# A minibinder against HolC, substitution by substitution

A phenylalanine marked the centre of this site on the target, the HolC gene product of Gammaproteobacteria. It projected from a helix, with largely hydrophobic strand residues on one side and a row of basic side chains on the other.

Target sequence: MTQSDFYLLKEQTIEDQWLFACRLVDQLVTKEGRQVLVQLDDRQQAAAFDDLLWTYRADSFVPHALLDAQDAPIDCQVSIGWLDDPGHQHDVLINLSQVLPNFFSRFQRLCEVVVQHDQVLEYTRNHFRFLKDRGYPLQHRDMPLQHLDKRAR

Starting minibinder, 64 residues: MTKKEYVEKMKEVVEEVKENGITEETKEESDDLYFWFRFGRIGFEEDEELDEKFQAAFNEFESL

A model of the two together, with the target as the first chain:
Amino acid sequence: MTQSDFYLLKEQTIEDQWLFACRLVDQLVTKEGRQVLVQLDDRQQAAAFDDLLWTYRADSFVPHALLDAQDAPIDCQVSIGWLDDPGHQHDVLINLSQVLPNFFSRFQRLCEVVVQHDQVLEYTRNHFRFLKDRGYPLQHRDMPLQHLDKRAR
Amino acid sequence: MTKKEYVEKMKEVVEEVKENGITEETKEESDDLYFWFRFGRIGFEEDEELDEKFQAAFNEFESL
């Protein structure tokens, strides 16, 4: 049964939400060897996140690809998508979409990133209620990945 | 709302359920109180006593 993790951040912007998600991808891949799908609202946001993941840190080299990339490996470890189709991914879902994707239950782990931004609070609240009502395991994480951003001061 | 007010509101929801039974409305209200208490801005305020009181009231709701 999918384990749901809600990361609680003090930060207030969608930019901070996406930066945390980049650090989470890097940790999941480099320290845990996990396969990751990052889900966005639409293709334009997915492409923007894809670019951010390449550029958010000068020494970041986590291989990743948009789900519809023609030249991507069939089983690419990190995918960035926006469709109601997870492709080959089934391990870790990082949801940055306002909609909880219908395929979330095919994943071992669902991650939601909660910043103190009114829109994000509203949609993560809706996802929280949906998951709780259906009995999915829920875990909140009060200590974000501090080891990934020592310069955030 | 203050943490004290959340505790009081959660206890009121528990008493409503004890008197009138669980409804979809009280279930949604309990889930909303929990979400805002834990994931909203007030969740960063340190008050171990009020955190424990809130959790106890929420656990009582969940046992009904």
């Amino acid at each position: 049964m999918t384990q749901s993790d809600f990361y609680l951040l003090k930060e207030q912007t969608i930019e901070d939400q996406w930066l945390f998600a980049c650090r989470l991808v890097d940790q999941l891949v480099t320290k845990e060897g996990r396969q990751v799908l990052v889900q966005l609202d639409d293709r334009q946001q997915a492409a923007a996140f894809d670019d951010l993941l390449w550029t958010y840190r000068a020494d970041s080299f986590v291989p990743h690809a948009l789900l519809d990339a023609q030249d991507a490996p069939i089983d690419c470890q990190v995918s960035i998508g926006w469709l109601d189709d997870p492709g080959h991914q089934h391990d870790v879902l990082i949801n940055l979409s306002q909609v909880l994707p219908n395929f979330f239950s095919r994943f071992q782990r669902l991650c939601e990133v909660v910043v103190q931004h009114d829109q994000v609070l509203e949609y993560t609240r809706n996802h929280f209620r949906f998951l709780k009502d259906r009995g999915y395991p829920l875990q909140h994480r009060d200590m974000p990945l501090q080891h990934l951003d020592k310069r955030a001061r | 709302m203050t943490k004290k007010e959340y505790v009081e509101k959660m206890k009121e929801v528990v008493e409503e359920v004890k008197e009138n039974g669980i409804t979809e409305e009280t279930k949604e209200e309990s889930d909303d109180l929990y979400f805002w208490f834990r994931f909203g801005r007030i969740g960063f305020e340190e008050d171990e006593e009020l955190d424990e009181k809130f959790q106890a009231a929420f656990n009582e709701f969940e046992s009904l």

All structures and binding outcomes described here were computed predictions, not measurements.

That phenylalanine, Phe128, met Tyr34, Phe35 and Phe39 from the binder's second helix. Binder Asp31 and Asp32 paired with target Lys132 and Arg129, respectively. The binder's following loop lay against target Gln116, and its third helix reached Lys132. Each mutant was made from the best design so far, the incumbent, and its substitutions were kept only if it displaced that design.

## The second helix and the adjoining loop

With E28K and F39A together, predicted binding improved. Binder Phe39 had packed against target Phe6, Leu8, Phe128 and His140, whereas alanine kept only Leu8 and the backbone hydrogen bond to Gln116. Binder Phe44 lost Leu8 and Leu9, but Tyr34 gained target His140 and Arg38 formed a salt bridge with Asp142, perhaps because removing the ring made room. Position 28 only grazed target Arg129 before and after. Neither substitution could be credited alone, and both entered the incumbent.

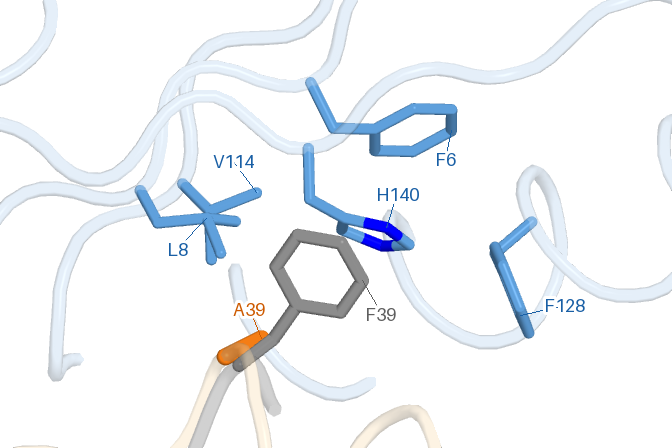
F39A beside target Phe6, Leu8, Phe128 and His140, with the old side chain gray, the new one orange and target residues blue. Dashes in these pictures mark polar contacts in a single prediction; a bond that most other predictions lack is treated as absent in the text.

With G43A, the binder was predicted to hold the target more avidly, and this mutant became the incumbent. Neither residue at this loop position made a lasting target contact, so contacts did not explain the gain. Alanine restricts backbone motion more than glycine does and may have steadied the loop.

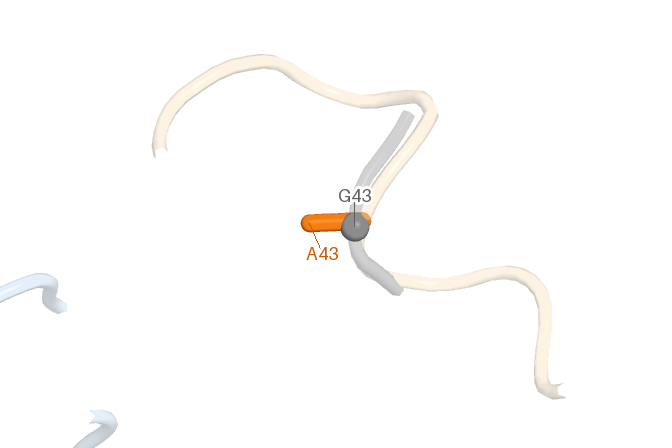
G43A, with no target residue near enough to be drawn.

The mutant carrying K27Q and F44Y looked, in the model, like a worse binder than the incumbent. Binder Lys27 had formed a salt bridge with target Asp133, while the neutral glutamine merely brushed Lys132. Tyr44 kept the packing against target Lys10 and Gln116 and added a hydrogen bond to the Lys10 backbone. The lost charge pair may have outweighed that bond, though either substitution could have been responsible.

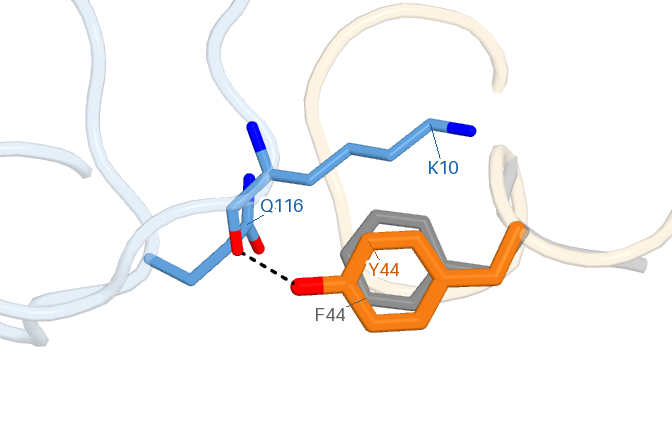
F44Y beside target Lys10 and Gln116.

Predicted binding strength for G40I was far lower than for the incumbent. Binder Gly40 had only skimmed target Gln116, and the mutant could not be placed reliably on the target. A bulky, branched residue may have suited neither the space nor the backbone turn just after the helix.

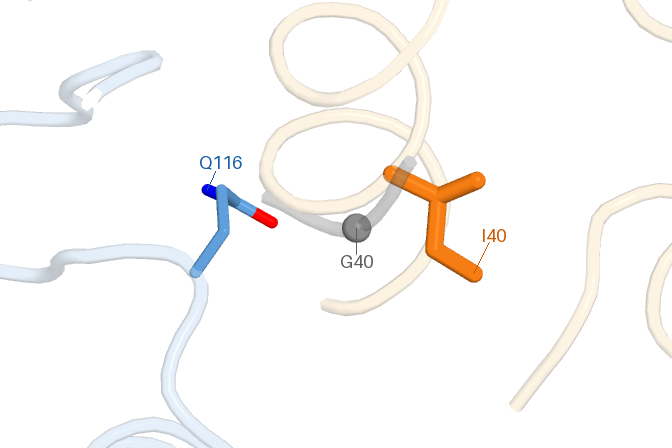
G40I beside target Gln116.

Set against the incumbent, the mutant with R38I and F58D was far inferior in computed binding. Binder Arg38 had lain against target His140 and paired with Asp142, while Phe58, on the third helix, had packed against Lys132. No dependable bound arrangement emerged. Isoleucine could not supply the salt bridge, nor aspartate the nonpolar surface, but their separate costs were unknown.

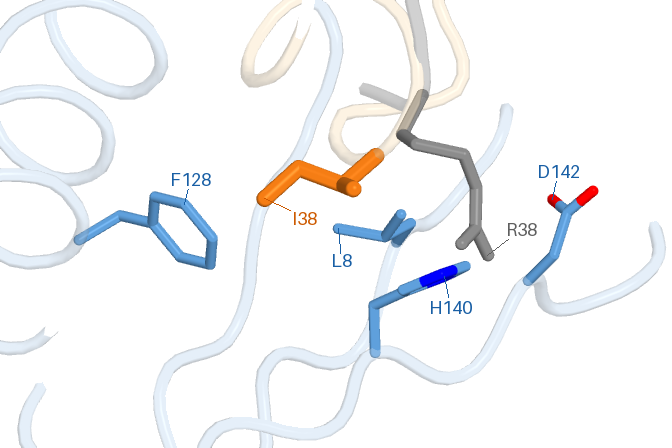
R38I among target Leu8, Phe128, His140 and Asp142.

## Along the target helix

S30A was expected to compromise binding. Neither serine nor alanine held a steady target contact, yet binder Asp31, Asp32 and Phe35 lost their packing against target Arg129, Arg125 and Leu121, respectively, while Phe44 regained Leu9. Removing the hydroxyl may have shifted how the helix sat, affecting the interface indirectly.

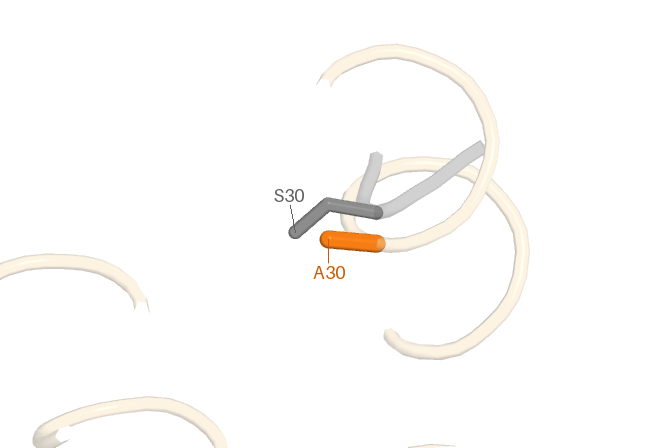
S30A, with no target residue close enough to appear.

With Y34I and W36E, the binder was predicted to bind far less avidly. Binder Tyr34 had covered target Phe128 and His140, and Trp36 had rested on Leu121 and Arg125. The mutant had no trustworthy placement. Lost aromatic packing was a plausible cause, although the pair did not reveal whether both rings mattered.

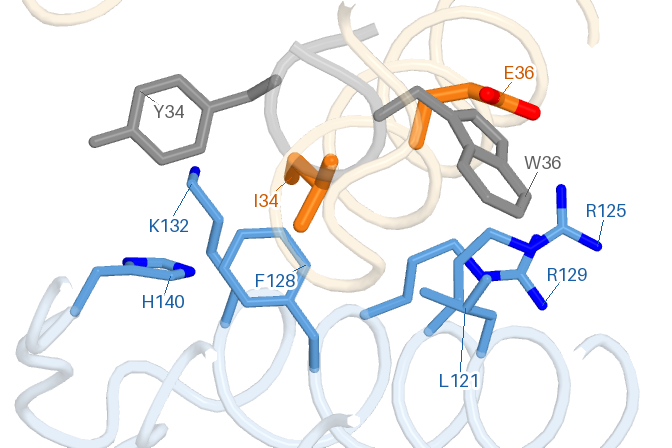
Y34I and W36E laid onto the earlier design's pose, near target Leu121, Arg125, Phe128 and His140.

The mutant with F35T and E62Q was modelled as a far worse binder than the incumbent. Binder Phe35 had spanned target Leu121, Thr124, Arg125 and Phe128, and Glu62 had formed a salt bridge with Lys132. Threonine was probably too small for that patch and glutamine lacked the charge, so either could have contributed to the absence of a convincing complex.

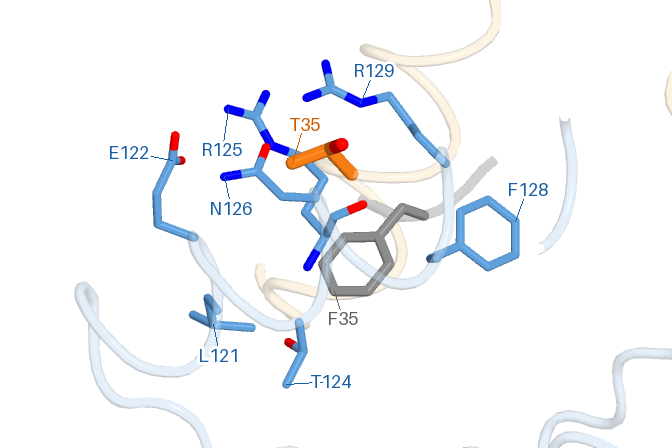
F35T laid onto the earlier design's pose, near target Leu121, Thr124, Arg125 and Phe128.

Computed binding strength for K28Y fell far below the incumbent's. Binder Lys28 had by now packed against target Arg129 despite their like charges. Tyrosine removed that repulsion, yet its complex could not be modelled with confidence. Since both glutamate and lysine had been accommodated, the position may have preferred a flexible, charged side chain to a rigid ring.

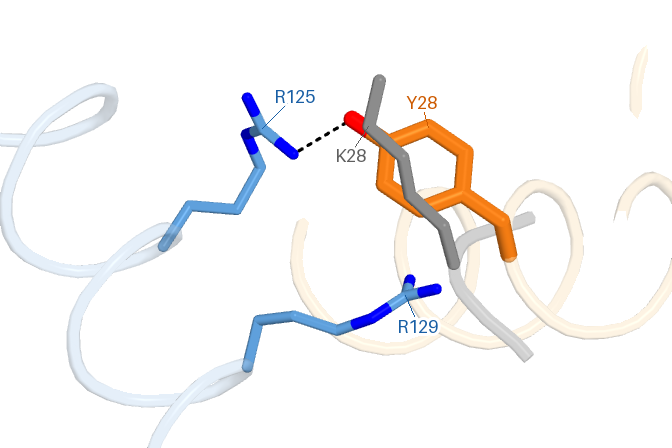
K28Y beside target Arg125 and Arg129.

## The hydrophobic centre and its flanks

Compared with the incumbent, the mutant with F35S and F44D was far inferior in predicted binding. It gave up the binder ring lying against the target helix around Phe128, along with the ring against target Lys10 and Gln116, and no reliable placement remained. Small polar side chains presumably could not replace that buried surface.

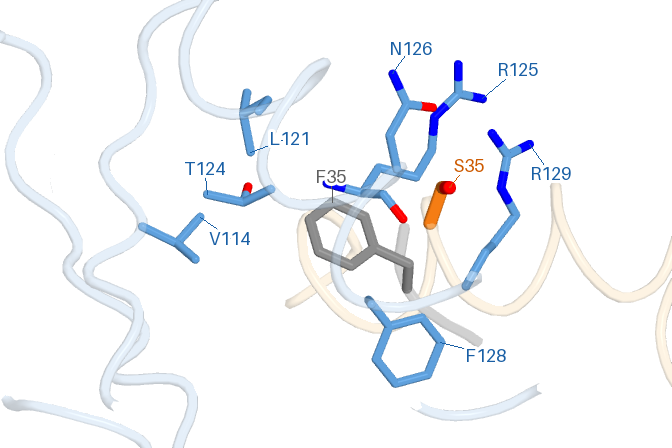
F35S laid onto the earlier design's pose, near target Val114, Leu121, Arg125 and Phe128.

Making R41M and F58Y together was expected to compromise binding severely. Binder Arg41 had only grazed target Gln116, whereas methionine packed against it and made a backbone hydrogen bond. Tyr58 exchanged packing against target Lys132 for a hydrogen bond, and Phe44 gained Leu9. However, binder Asp32 and Phe35 lost packing against Arg125 and Leu121, respectively, so the local gains may have come at the central helix's expense.

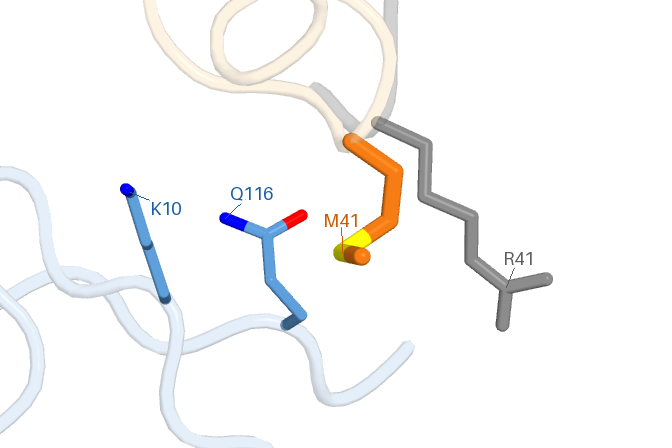
R41M beside target Lys10 and Gln116.

With K28Y and F35T, the binder was predicted to hold the target much less avidly. The replaced residues had packed against target Arg129 and the patch around Phe128, and the mutant found no credible bound position. K28Y had been very costly alone, so this result said little about threonine at position 35.

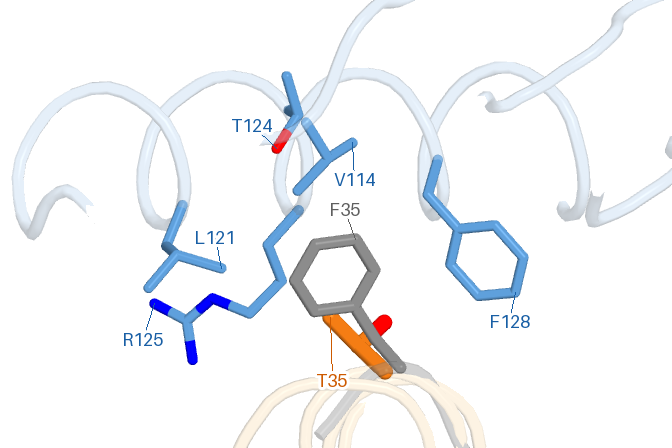
F35T laid onto the earlier design's pose, near target Val114, Leu121, Thr124, Arg125 and Phe128.

The mutant with D32Y and A39Y looked far worse than the incumbent in modelled binding. Binder Asp32 had formed salt bridges with target Arg125 and Arg129, while tyrosine scarcely reached Arg125. Tyr39 added packing against target Phe6, Leu8, Val114, Phe128 and His140, plus a hydrogen bond to His140. Meanwhile binder Tyr34 lost His140, Lys27 lost Asp133 and Asp31 lost Arg129. A ring at position 39 may have competed with its neighbours, as Phe39 seemed to, but losing the aspartate was an equally plausible cause.

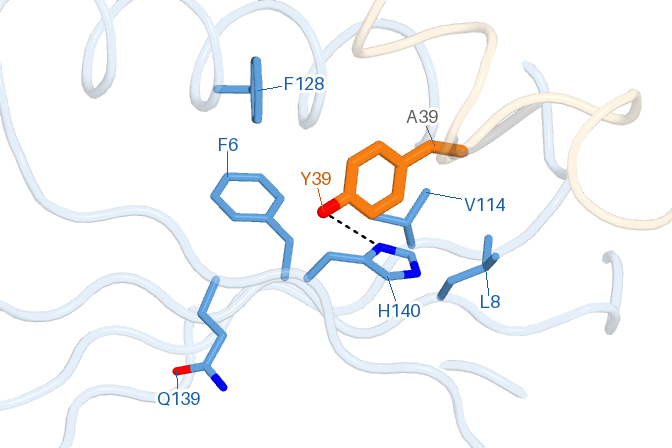
A39Y among target Phe6, Leu8, Val114, Phe128 and His140.

Predicted binding strength for F44W was lower than for the incumbent. Tryptophan packed against target Lys10 and Gln116 just as phenylalanine had, so the contacts left the decline unexplained. The larger ring found no new partner.

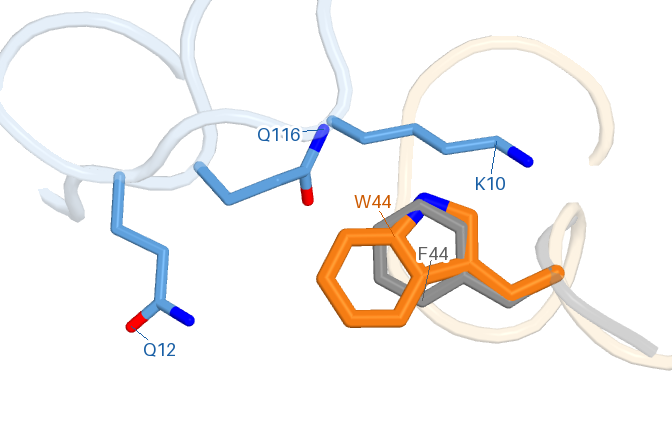
F44W beside target Lys10, Gln12 and Gln116.

Set against the incumbent, R38H was far inferior in computed binding. Histidine merely brushed target Leu8, losing arginine's packing against His140 and its salt bridge with Asp142. Binder Tyr34 also left His140, Lys27 lost Asp133 and Asp32 stopped packing against Arg125, although Phe44 gained Leu9. This single substitution suggested that arginine's reach and charge helped seat the whole helix.

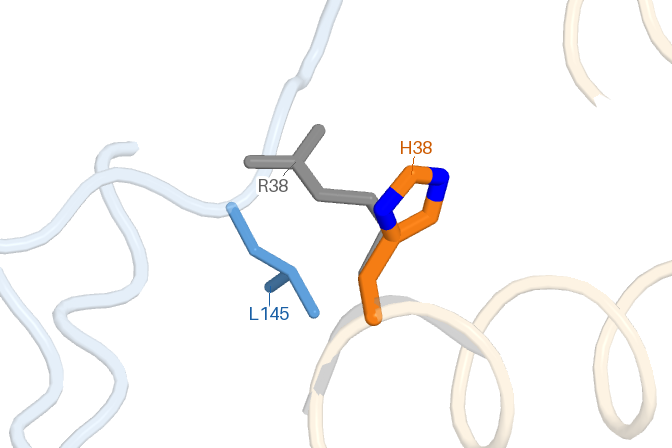
R38H near target Leu145, with the old binder laid onto the new pose.

F35Q with F44E was expected to impair binding greatly. Binder Gln35 hydrogen-bonded to the backbone of target Leu121 and packed against Arg125, but no longer covered Thr124 or Phe128. Glu44 kept no steady hold on Lys10 or Gln116. The binder sat differently on the target, suggesting that one or both rings had helped set its orientation.

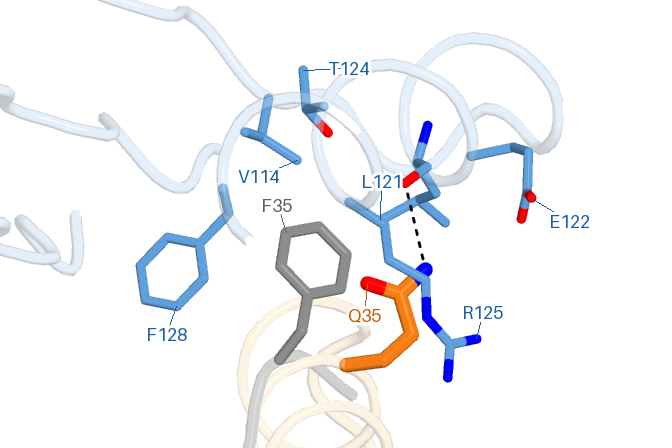
F35Q among target Leu121, Thr124, Arg125 and Phe128.

With R41F, the binder was predicted to bind far less avidly. Arginine's light touch on target Gln116 disappeared, as did the salt bridge from binder Lys27 to Asp133 and the packing of Asp32 against Arg125. The small local change hardly explained so large a drop. Together with the methionine mutant, it hinted that this loop position disfavored hydrophobic residues.

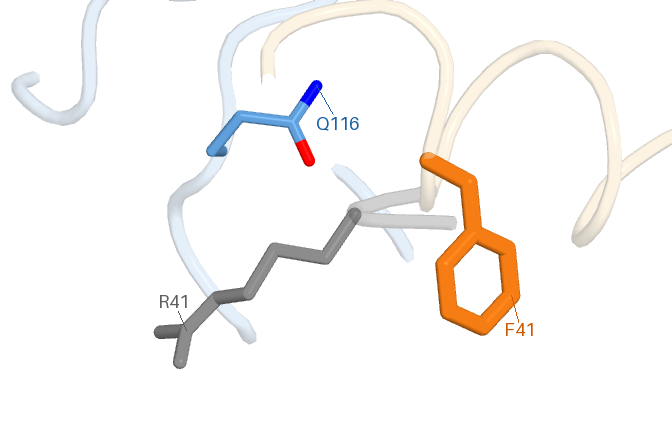
R41F beside target Gln116.

The W36N mutant looked, in the model, like a better binder than the incumbent, and replaced it. Binder Trp36 had packed against target Leu121 and Arg125, whereas asparagine hydrogen-bonded to Arg125. Binder Phe35 left Leu121 and gained Phe6 and Val114, while Asp32 added packing against Arg129. The smaller, polar residue may have suited the arginine while letting Phe35 settle toward the target's strands.

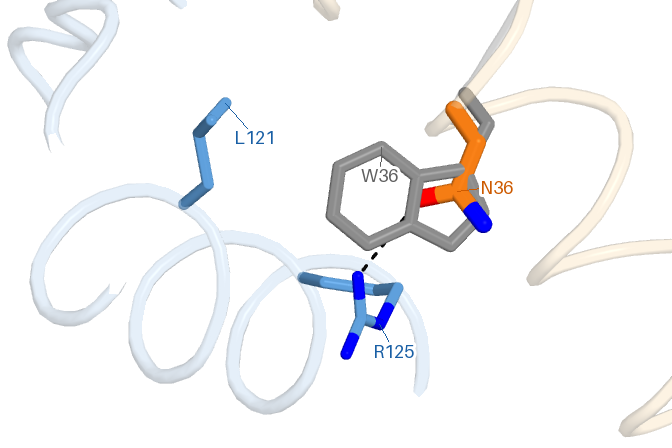
W36N beside target Leu121 and Arg125.

## The whole interface

The best design overall carried E28K, W36N, F39A and G43A. Its predicted binding was far better than that of the starting design, and its interface was modelled with confidence.

Final sequence: MTKKEYVEKMKEVVEEVKENGITEETKKESDDLYFNFRAGRIAFEEDEELDEKFQAAFNEFESL

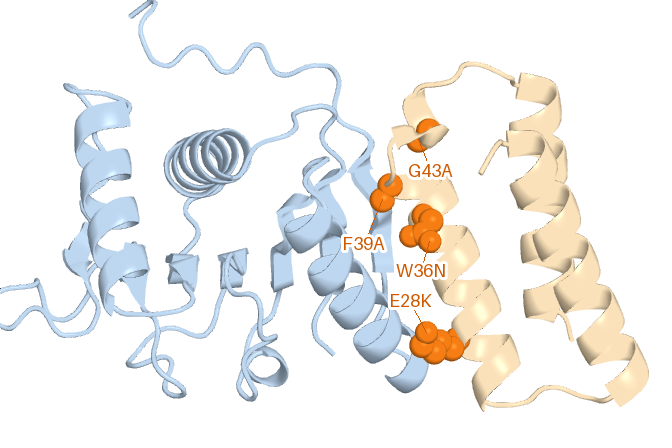
The final complex, with the target pale blue, the binder pale orange and side chains that differ from the start as orange spheres.

The predictions favored an interface carried by the binder's second helix, with aromatic Tyr34 and Phe35 around target Phe128 and a long, positive Arg38 reaching His140 and Asp142. Every mutant lacking either ring fared much worse, though each also carried another substitution. Around this centre, the favored design matched the target's charges: binder Asp31 and Glu62 with Lys132, Asp32 with Arg129, and Lys27 with Asp133.

Elsewhere on the binder, the predictions favored a compact hydrogen-bonding asparagine at 36, serine at 30 and, less certainly, alanine at 39. The loop near target Gln116 did best with Gly40, Arg41, Ala43 and Phe44. The changes to avoid were aromatic rings at 28 or 41, branched bulk at 40, histidine at 38, tryptophan at 44 and probably polar replacements for Phe35.